A binding site that mixes charged, polar and greasy groups poses an awkward chemical problem. Whatever covers it must strip away water, and then offer each buried group a partner at least as good as the water it lost. Our target is an archaeal protein of the DsrE family, and our binder is a nanobody.

Here is the target: MTSKVLVIIASGNPDKALAGMMYARNAIVHEWMEDVQVVFFGPSEELLSSNEQVAKSAAALADVTEPLACKYISDQQETSEDISGLGIGVKYVGTVVSNFIKEGYVPMVW

And here is the starting nanobody: QVQLVESGGGLVQVGGSLRLSCVVSGSVSSLNLIGWYRQAPGKRREMVADILVGDVTDYAGSVKGRFTISRDNAKKTSYLQMNNVKPEDTGVYYCRLNYGLLYWGQGTQVTVSS

Predicted structure:
Amino acid sequence: MTSKVLVIIASGNPDKALAGMMYARNAIVHEWMEDVQVVFFGPSEELLSSNEQVAKSAAALADVTEPLACKYISDQQETSEDISGLGIGVKYVGTVVSNFIKEGYVPMVW
Amino acid sequence: QVQLVESGGGLVQVGGSLRLSCVVSGSVSSLNLIGWYRQAPGKRREMVADILVGDVTDYAGSVKGRFTISRDNAKKTSYLQMNNVKPEDTGVYYCRLNYGLLYWGQGTQVTVSS
């Protein structure tokens, strides 16, 4: 059964990031899928520290799951502490993303 | 539906060893994001060890080299091997599974006697 989804939120556009988080949160809470994992990977990581609406939405998502964010990007942007403060796990996610896909997770990019 | 039950806690002397187990039941096909957390009296719950997808392990600095996390997906069980325990390792140990929702066990007490 391939009902496992990897939601990658990459866009620096707040509306796209919000839509991706809205899908992920709803899918988790309503159990639309067996497993839903969320990774912030790209310009979206700056939004987590700089955009209040995105940060609030991410904190609400962090209440029901533990999203991940790319440590390499957040260290370069000096946002790792802000992101971690939202309840998001800051990890090197290149291998994490790859291993989810190898395990049959369907990637969705926002 | 998904339940986590820890076992193996108890009293252990400084320098001793203890093995904790966490059995996961319910509709879970793998333990891709499972970990162990602990809470000492008067302190916040902290990460001790976790396993990421692809068997990548991560440890708190205070336990690195002394504790080992493992999992058996076939048995839906995670283990925490605690070696050379110290008084500061005393606390309630919880397993946590990230399977979309976060699932927690009820915890098992570990007390290190000096």
């Amino acid at each position: 059964m391939t009902s496992k989804v990897l939601v990658i939120i990459a866009s620096g556009n707040p509306d796209k990031a919000l839509a991706g988080m809205m899908y992920a949160r709803n899918a988790i809470v309503h159990e639309w899928m067996e497993d839903v994992q969320v990774v912030f990977f790209g310009p979206s990581e700056e939004l987590l520290s700089s955009n209040e609406q995105v940060a609030k939405s991410a904190a609400a998502l962090a209440d029901v799951t533990e999203p991940l964010a790319c440590k390499y990007i957040s260290d370069q942007q000096e946002t790792s502490e802000d992101i971690s403060g939202l309840g998001i796990g800051v990890k090197y996610v290149g291998t994490v993303v790859s291993n989810f896909i190898k395990e049959g997770y369907v990637p969705m990019v926002w | 539906q998904v339940q986590l039950v820890e076992s193996g806690g108890g009293l252990v002397q400084v320098g001793g060893s203890l093995r904790l187990s966490c059995v996961v039941s319910g509709s879970v096909s793998s333990l891709n994001l499972i970990g162990w957390y602990r809470q000492a009296p008067g302190k916040r719950r902290e990460m001790v060890a976790d396993i990421l997808v692809g068997d990548v392990t991560d440890y708190a600095g205070s336990v690195k080299g002394r504790f080992t996390i493992s999992r058996d997906n076939a048995k839906k069980t995670s283990y925490l091997q605690m070696n050379n325990v110290k008084p500061e390792d005393t606390g309630v140990y919880y397993c946590r599974l990230n399977y979309g929702l976060l699932y927690w066990g009820q915890g098992t007490q570990v007390t290190v006697s000096s």

The structures and binding effects that follow may look reasonable, but all are computed and none is measured. Residues are numbered sequentially along each chain, without an antibody numbering scheme.

At the outset, the nanobody's CDR2 loop lies against a target helix bearing Val96, Asn99, Phe100 and Glu103, and also reaches the target's Lys91. CDR3 meets the target around Glu34 to Gln37 and Val64 to Glu66, while CDR1 touches both regions. In each round a script makes one change to the best design so far, which we call the parent.

We begin with leucine in place of Val53, in CDR2, and predicted binding is reduced. Valine nestles against the target's Val96, Asn99, Phe100 and Glu103. Leucine keeps its backbone hydrogen bond to Asn99 but loses touch with Val96, and the binder's Asn32 lets go of Glu103. The longer side chain probably sits less neatly on this helix.

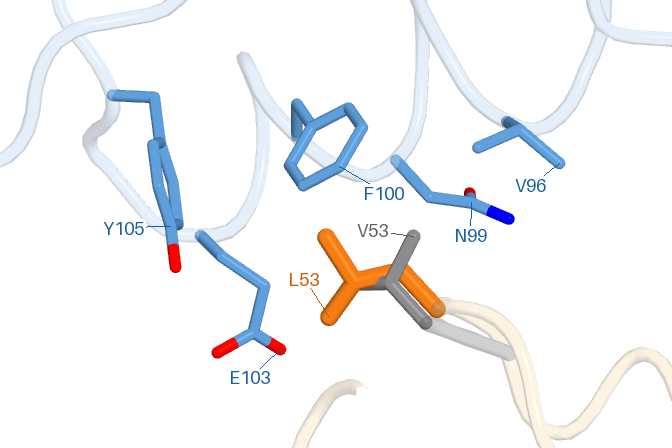
Leucine in place of Val53, with the old side chain gray, the new one orange, and target residues Val96, Asn99, Phe100, Glu103 and Tyr105 blue. Throughout, dashed lines are the polar contacts of just the one model drawn; the discussion ignores those that don't recur across predictions.

Next comes serine in place of Arg96, in CDR3, which underperforms badly in silico. Arginine forms a salt bridge with the target's Glu66. Serine, short and neutral, finds no lasting partner, and the nanobody docks differently, which suggests that the charge pair helps set its position.

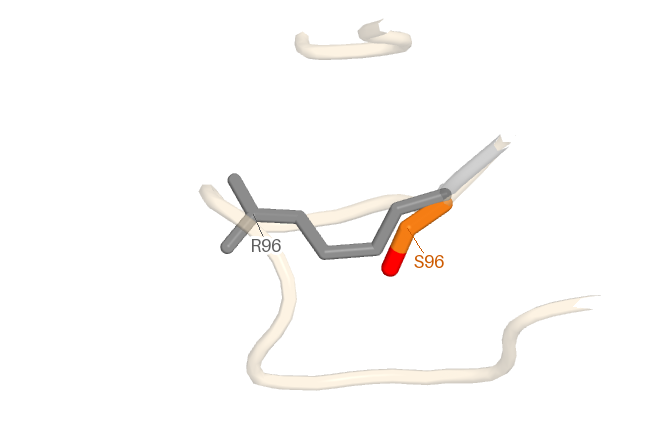
Serine in place of Arg96, with the old binder laid onto the new pose and no target residue near enough to draw.

Arginine in place of Gly54, in CDR2, is predicted to be severely damaging. The glycine only grazes the target's Asn99, and the variant has no reliable pose from which to read contacts. There may be no room for a large side chain, or the loop may need glycine's flexibility.

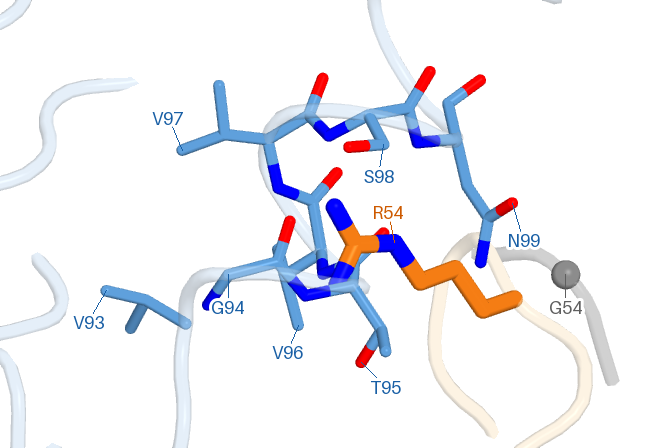
Arginine in place of Gly54, laid onto the earlier design's pose beside target residues Val93 to Asn99.

With histidine in place of Asn98, in CDR3, predicted affinity decreases sharply. Asparagine hydrogen-bonds to the target's Gln37 and to the backbone of Glu66, linking separate stretches of chain. The histidine variant cannot be placed with confidence; perhaps a rigid ring cannot reproduce the small amide's geometry.

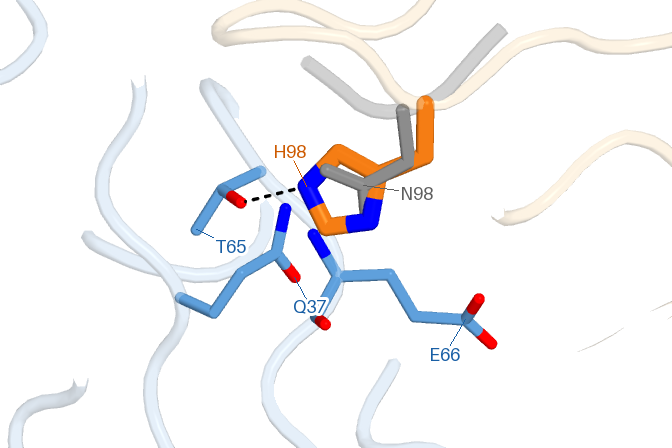
Histidine in place of Asn98, with target residues Gln37, Thr65 and Glu66.

Glutamine in place of the same Asn98 is expected to give a much weaker binder. Yet it keeps the bonds to the target's Gln37 and Glu66 backbone, adds one to Thr65, and leans on Glu66. The contacts do not explain the result, though the extra methylene might cost strain or flexibility.

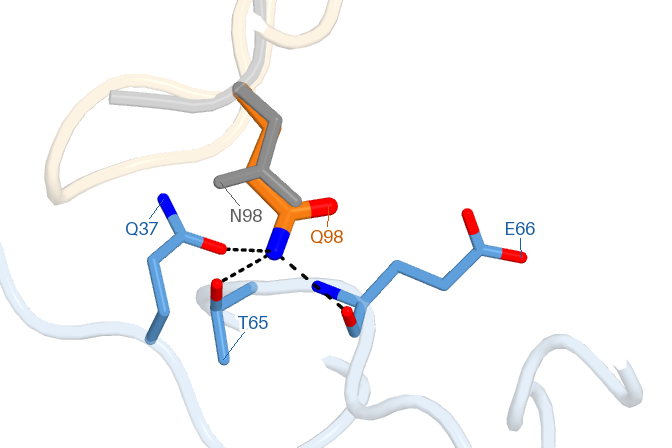
Glutamine in place of Asn98, with target residues Gln37, Thr65 and Glu66.

Now take glycine in place of Asn98: predicted binding is greatly reduced. A backbone hydrogen bond to the target's Gln37 is all that this position offers, and the link to Glu66 is gone. Taken together, these variants suggest a need for a polar side chain of just asparagine's size and shape.

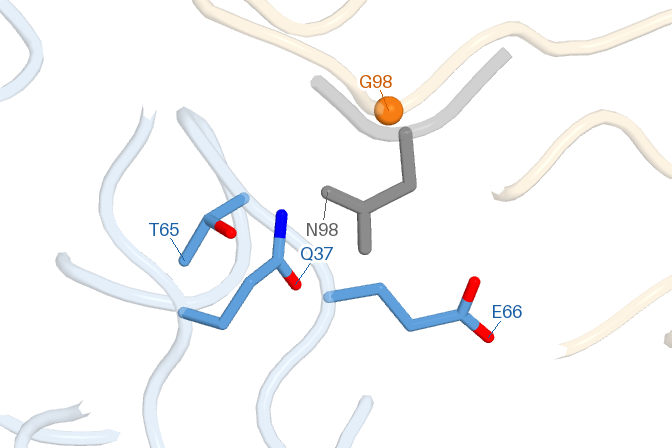
Glycine in place of Asn98, with target residues Gln37, Thr65 and Glu66.

One position along, proline in place of Tyr99 underperforms by a wide margin in silico. Tyrosine hydrogen-bonds to the target's Glu34 and rests against Glu34 and Asp35. With proline, no trustworthy pose emerges. It removes the aromatic ring and hydroxyl while also constraining the backbone, and either could be responsible.

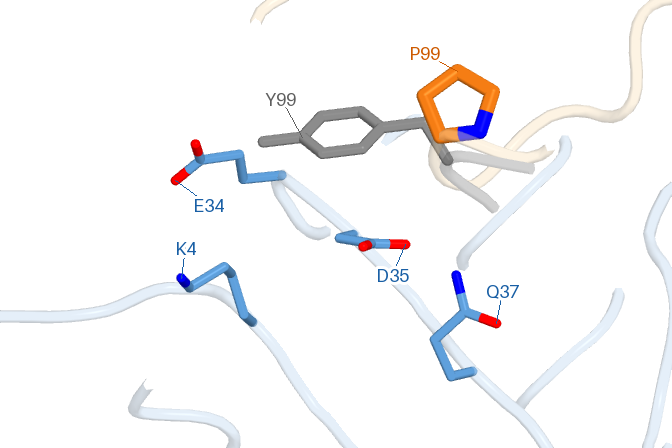
Proline in place of Tyr99, with target residues Lys4, Glu34, Asp35 and Gln37.

Asparagine in place of Asp58, in CDR2, outperforms the parent in silico. Aspartate makes a salt bridge with the target's Lys91, which asparagine hardly reaches. Elsewhere, the binder's Asn32 settles against Phe100, and its Ser29 loses a hydrogen bond to Glu34. These shifts give no clear explanation, but a charge is costly to pull out of water, and this salt bridge may not repay the cost. The Asn58 design becomes the parent.

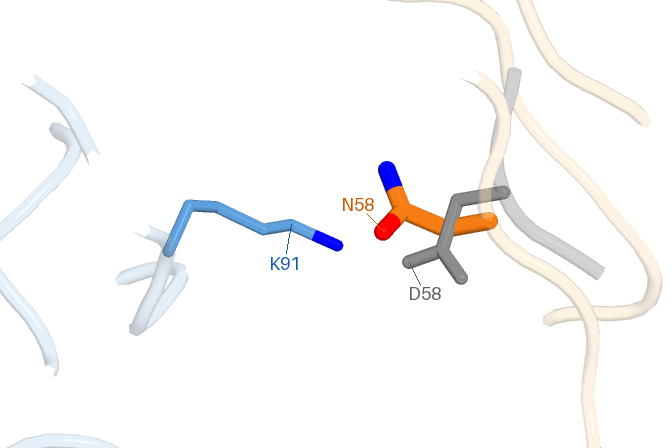
Asparagine in place of Asp58, with target residue Lys91.

With asparagine in place of Leu33, in CDR1, predicted affinity increases. Leucine lies against the target's Gln37 and Phe100; asparagine instead hydrogen-bonds to Gln37, plausibly a better match for that amide. The surroundings adjust too. The binder's Asn32 leaves Phe100 and Glu103 to bond with Tyr105, its Val56 meets the target's Val96, and its Asn58 comes to rest on Lys91. The benefit may be spread across these adjustments. We carry Asn33 forward alongside Asn58.

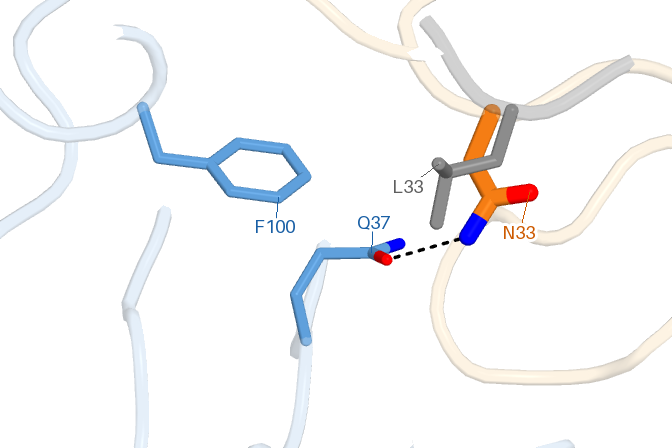
Asparagine in place of Leu33, with target residues Gln37 and Phe100.

On this new parent, valine in place of Leu101, in CDR3, is predicted to be damaging. Leucine makes hydrophobic contact with the target's Ile28, whereas valine merely brushes Ile28 and Val64 and seems too short. The binder's Asn32 also loses its bond to Tyr105, and its Gly100 backbone loses one to Thr65.

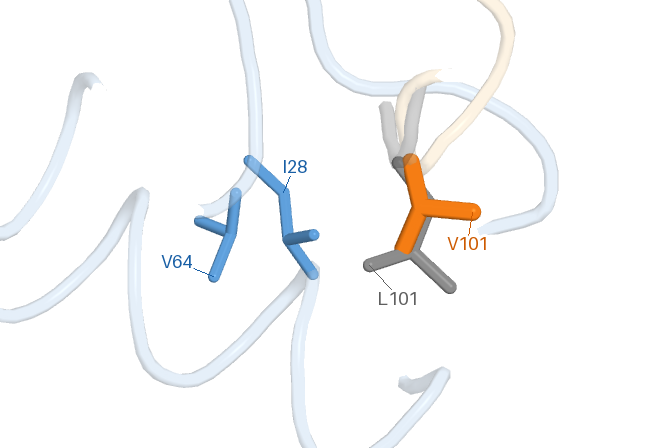
Valine in place of Leu101, with target residues Ile28 and Val64.

Back in CDR1, arginine in place of Ser29 is expected to make a far weaker binder. Serine hydrogen-bonds to the target's Lys4, while arginine only skims Glu34. The pose shifts, the binder's Arg96 lies less snugly on Glu66, and its Asn98 loses a hydrogen bond to Gln37. A bulky positive group is probably unwelcome so near a lysine.

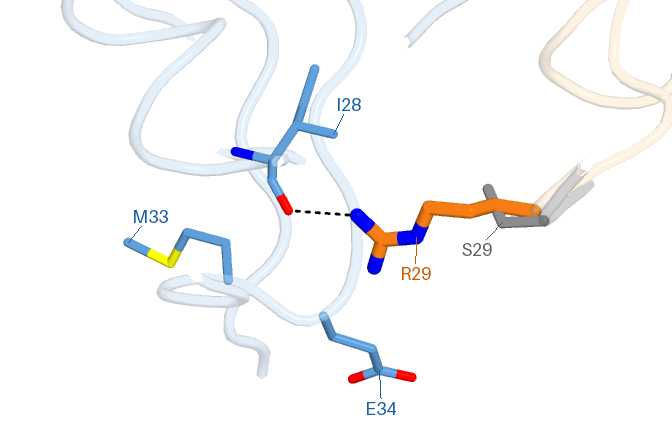
Arginine in place of Ser29, with the old binder laid onto the new pose beside target residues Ile28, Met33 and Glu34.

Serine in place of Val53 underperforms in silico. It keeps valine's contact with the target's Asn99 and Phe100 and adds hydrogen bonds to Glu103 and the Asn99 backbone, while the binder's Asn32 regains Phe100 and Glu103. So a longer contact list need not mean a better design. Recalling leucine, we can infer that this spot prefers a side chain that is both compact and nonpolar.

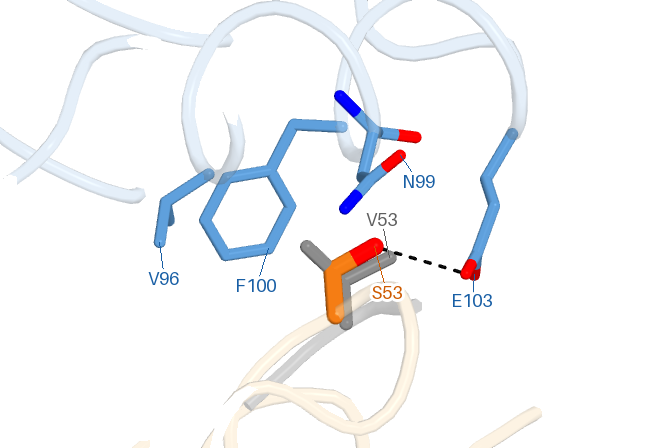
Serine in place of Val53, with target residues Val96, Asn99, Phe100 and Glu103.

For arginine in place of Gly100, in CDR3, predicted binding is strongly reduced. Glycine's backbone hydrogen-bonds to the target's Asp35 and Thr65. Arginine keeps Asp35, stretches over Ile28 and Glu31, and bonds to the Ile28 backbone, but gives up Thr65. The binder's Asn98 loses a bond to Gln37, and its Asn32 trades Tyr105 for Glu103. Accommodating the side chain appears to disturb the loop's close fit.

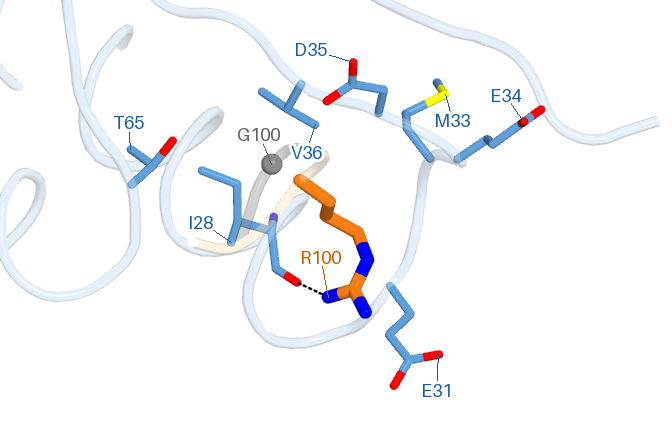
Arginine in place of Gly100, with target residues including Ile28, Glu31, Asp35 and Thr65.

When we put asparagine in place of Leu101, predicted affinity decreases. Like valine, it makes only glancing contact with the target's Ile28 and Val64, and an amide is a poor partner for them. Although the binder's Leu102 gains contact with Val64, hydrogen bonds from its Asn98 to Gln37 and its Gly100 to Thr65 disappear.

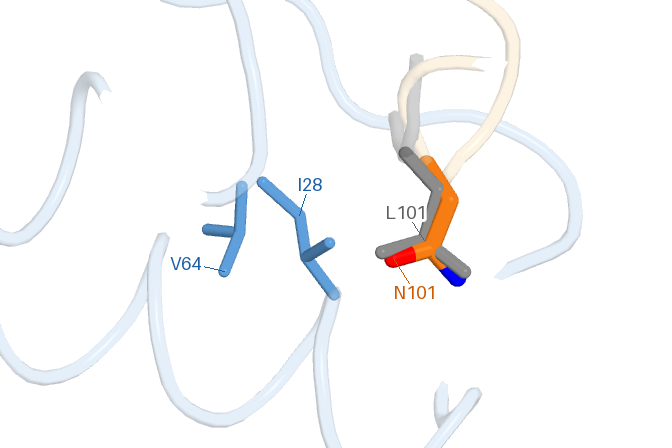
Asparagine in place of Leu101, with target residues Ile28 and Val64.

Glycine in place of Asn98 comes up again, now on the parent carrying Asn33 and Asn58, and is predicted to be highly damaging. Here asparagine bonds to the target's Gln37, Thr65 and Glu66 backbone, and glycine retains only its own backbone bond to Gln37. New contacts from the binder's Asn32 to Glu103 and its Leu102 to Glu66 evidently do not compensate.

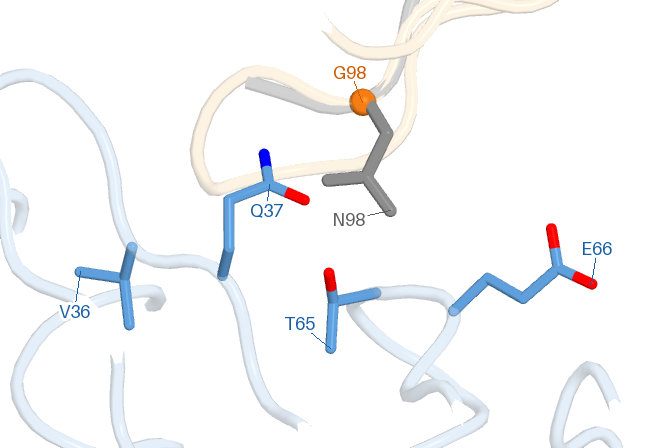
Glycine in place of Asn98, with target residues Val36, Gln37, Thr65 and Glu66.

Phenylalanine in place of Leu101 is expected to yield a weaker binder. The ring covers the target's Val29 and Glu31 as well as Ile28, and the binder's Tyr99 gains contact with Lys4. However, the binder's Arg96 eases off Glu66 and ends up near the like charge of Lys91, while its Asn32 and Asn98 lose bonds to Tyr105 and Gln37, respectively. Leucine seems able to reach Ile28 without unsettling the rest of the interface, which none of its replacements manages.

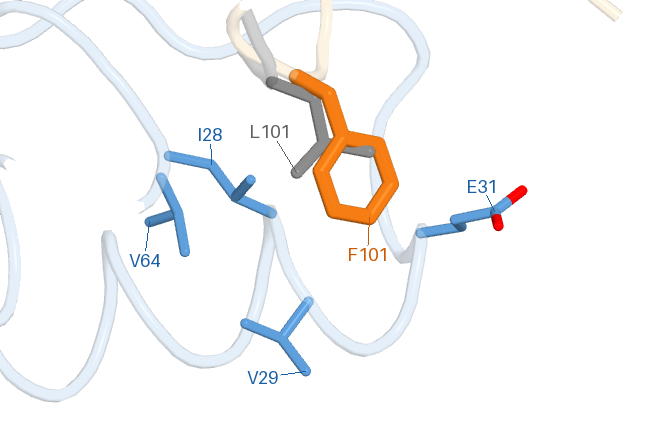
Phenylalanine in place of Leu101, with target residues Ile28, Val29, Glu31 and Val64.

With glutamine in place of Asp50, in CDR2, predicted binding is reduced. A salt bridge to the target's Lys91 becomes a neutral hydrogen bond, and the binder's Asn58 loses contact with that lysine. With position 58 already neutral, Lys91 may need the negative partner it has left.

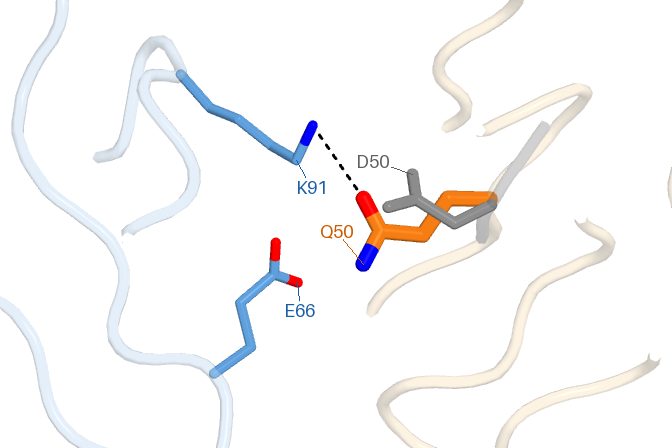
Glutamine in place of Asp50, with target residues Glu66 and Lys91.

The best design overall therefore carries asparagine in place of both Leu33 and Asp58. It is expected to be a much stronger binder than the starting nanobody, and its interface is modelled with confidence.

Its sequence is: QVQLVESGGGLVQVGGSLRLSCVVSGSVSSLNNIGWYRQAPGKRREMVADILVGDVTNYAGSVKGRFTISRDNAKKTSYLQMNNVKPEDTGVYYCRLNYGLLYWGQGTQVTVSS

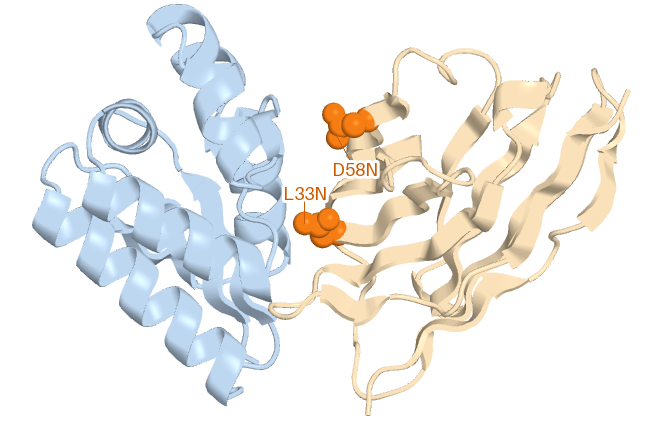
The whole final complex, with the target pale blue, the binder pale orange, and the side chains that differ from the start as orange spheres.

So what does this target want? The predictions favor a closely fitted CDR3: arginine at 96 to pair with the target's Glu66, asparagine at 98 to link Gln37 with Thr65 and Glu66, tyrosine at 99 over Glu34 and Asp35, glycine at 100 for close backbone bonding, and leucine at 101 against Ile28. In CDR1 they favor a small polar residue at 29 beside the target's Lys4, and an amide at 33 facing Gln37. In CDR2 they favor compact, nonpolar valine at 53 on the helix, glycine at 54, and a negative charge at 50 for the target's Lys91, with a neutral amide at 58.

They argue against arginine at the binder's small residues 29, 54 and 100, against proline at 99, and against resizing the side chains at 53, 98 and 101. Above all, they caution against choosing a change for the contacts it adds without asking which ones it disturbs.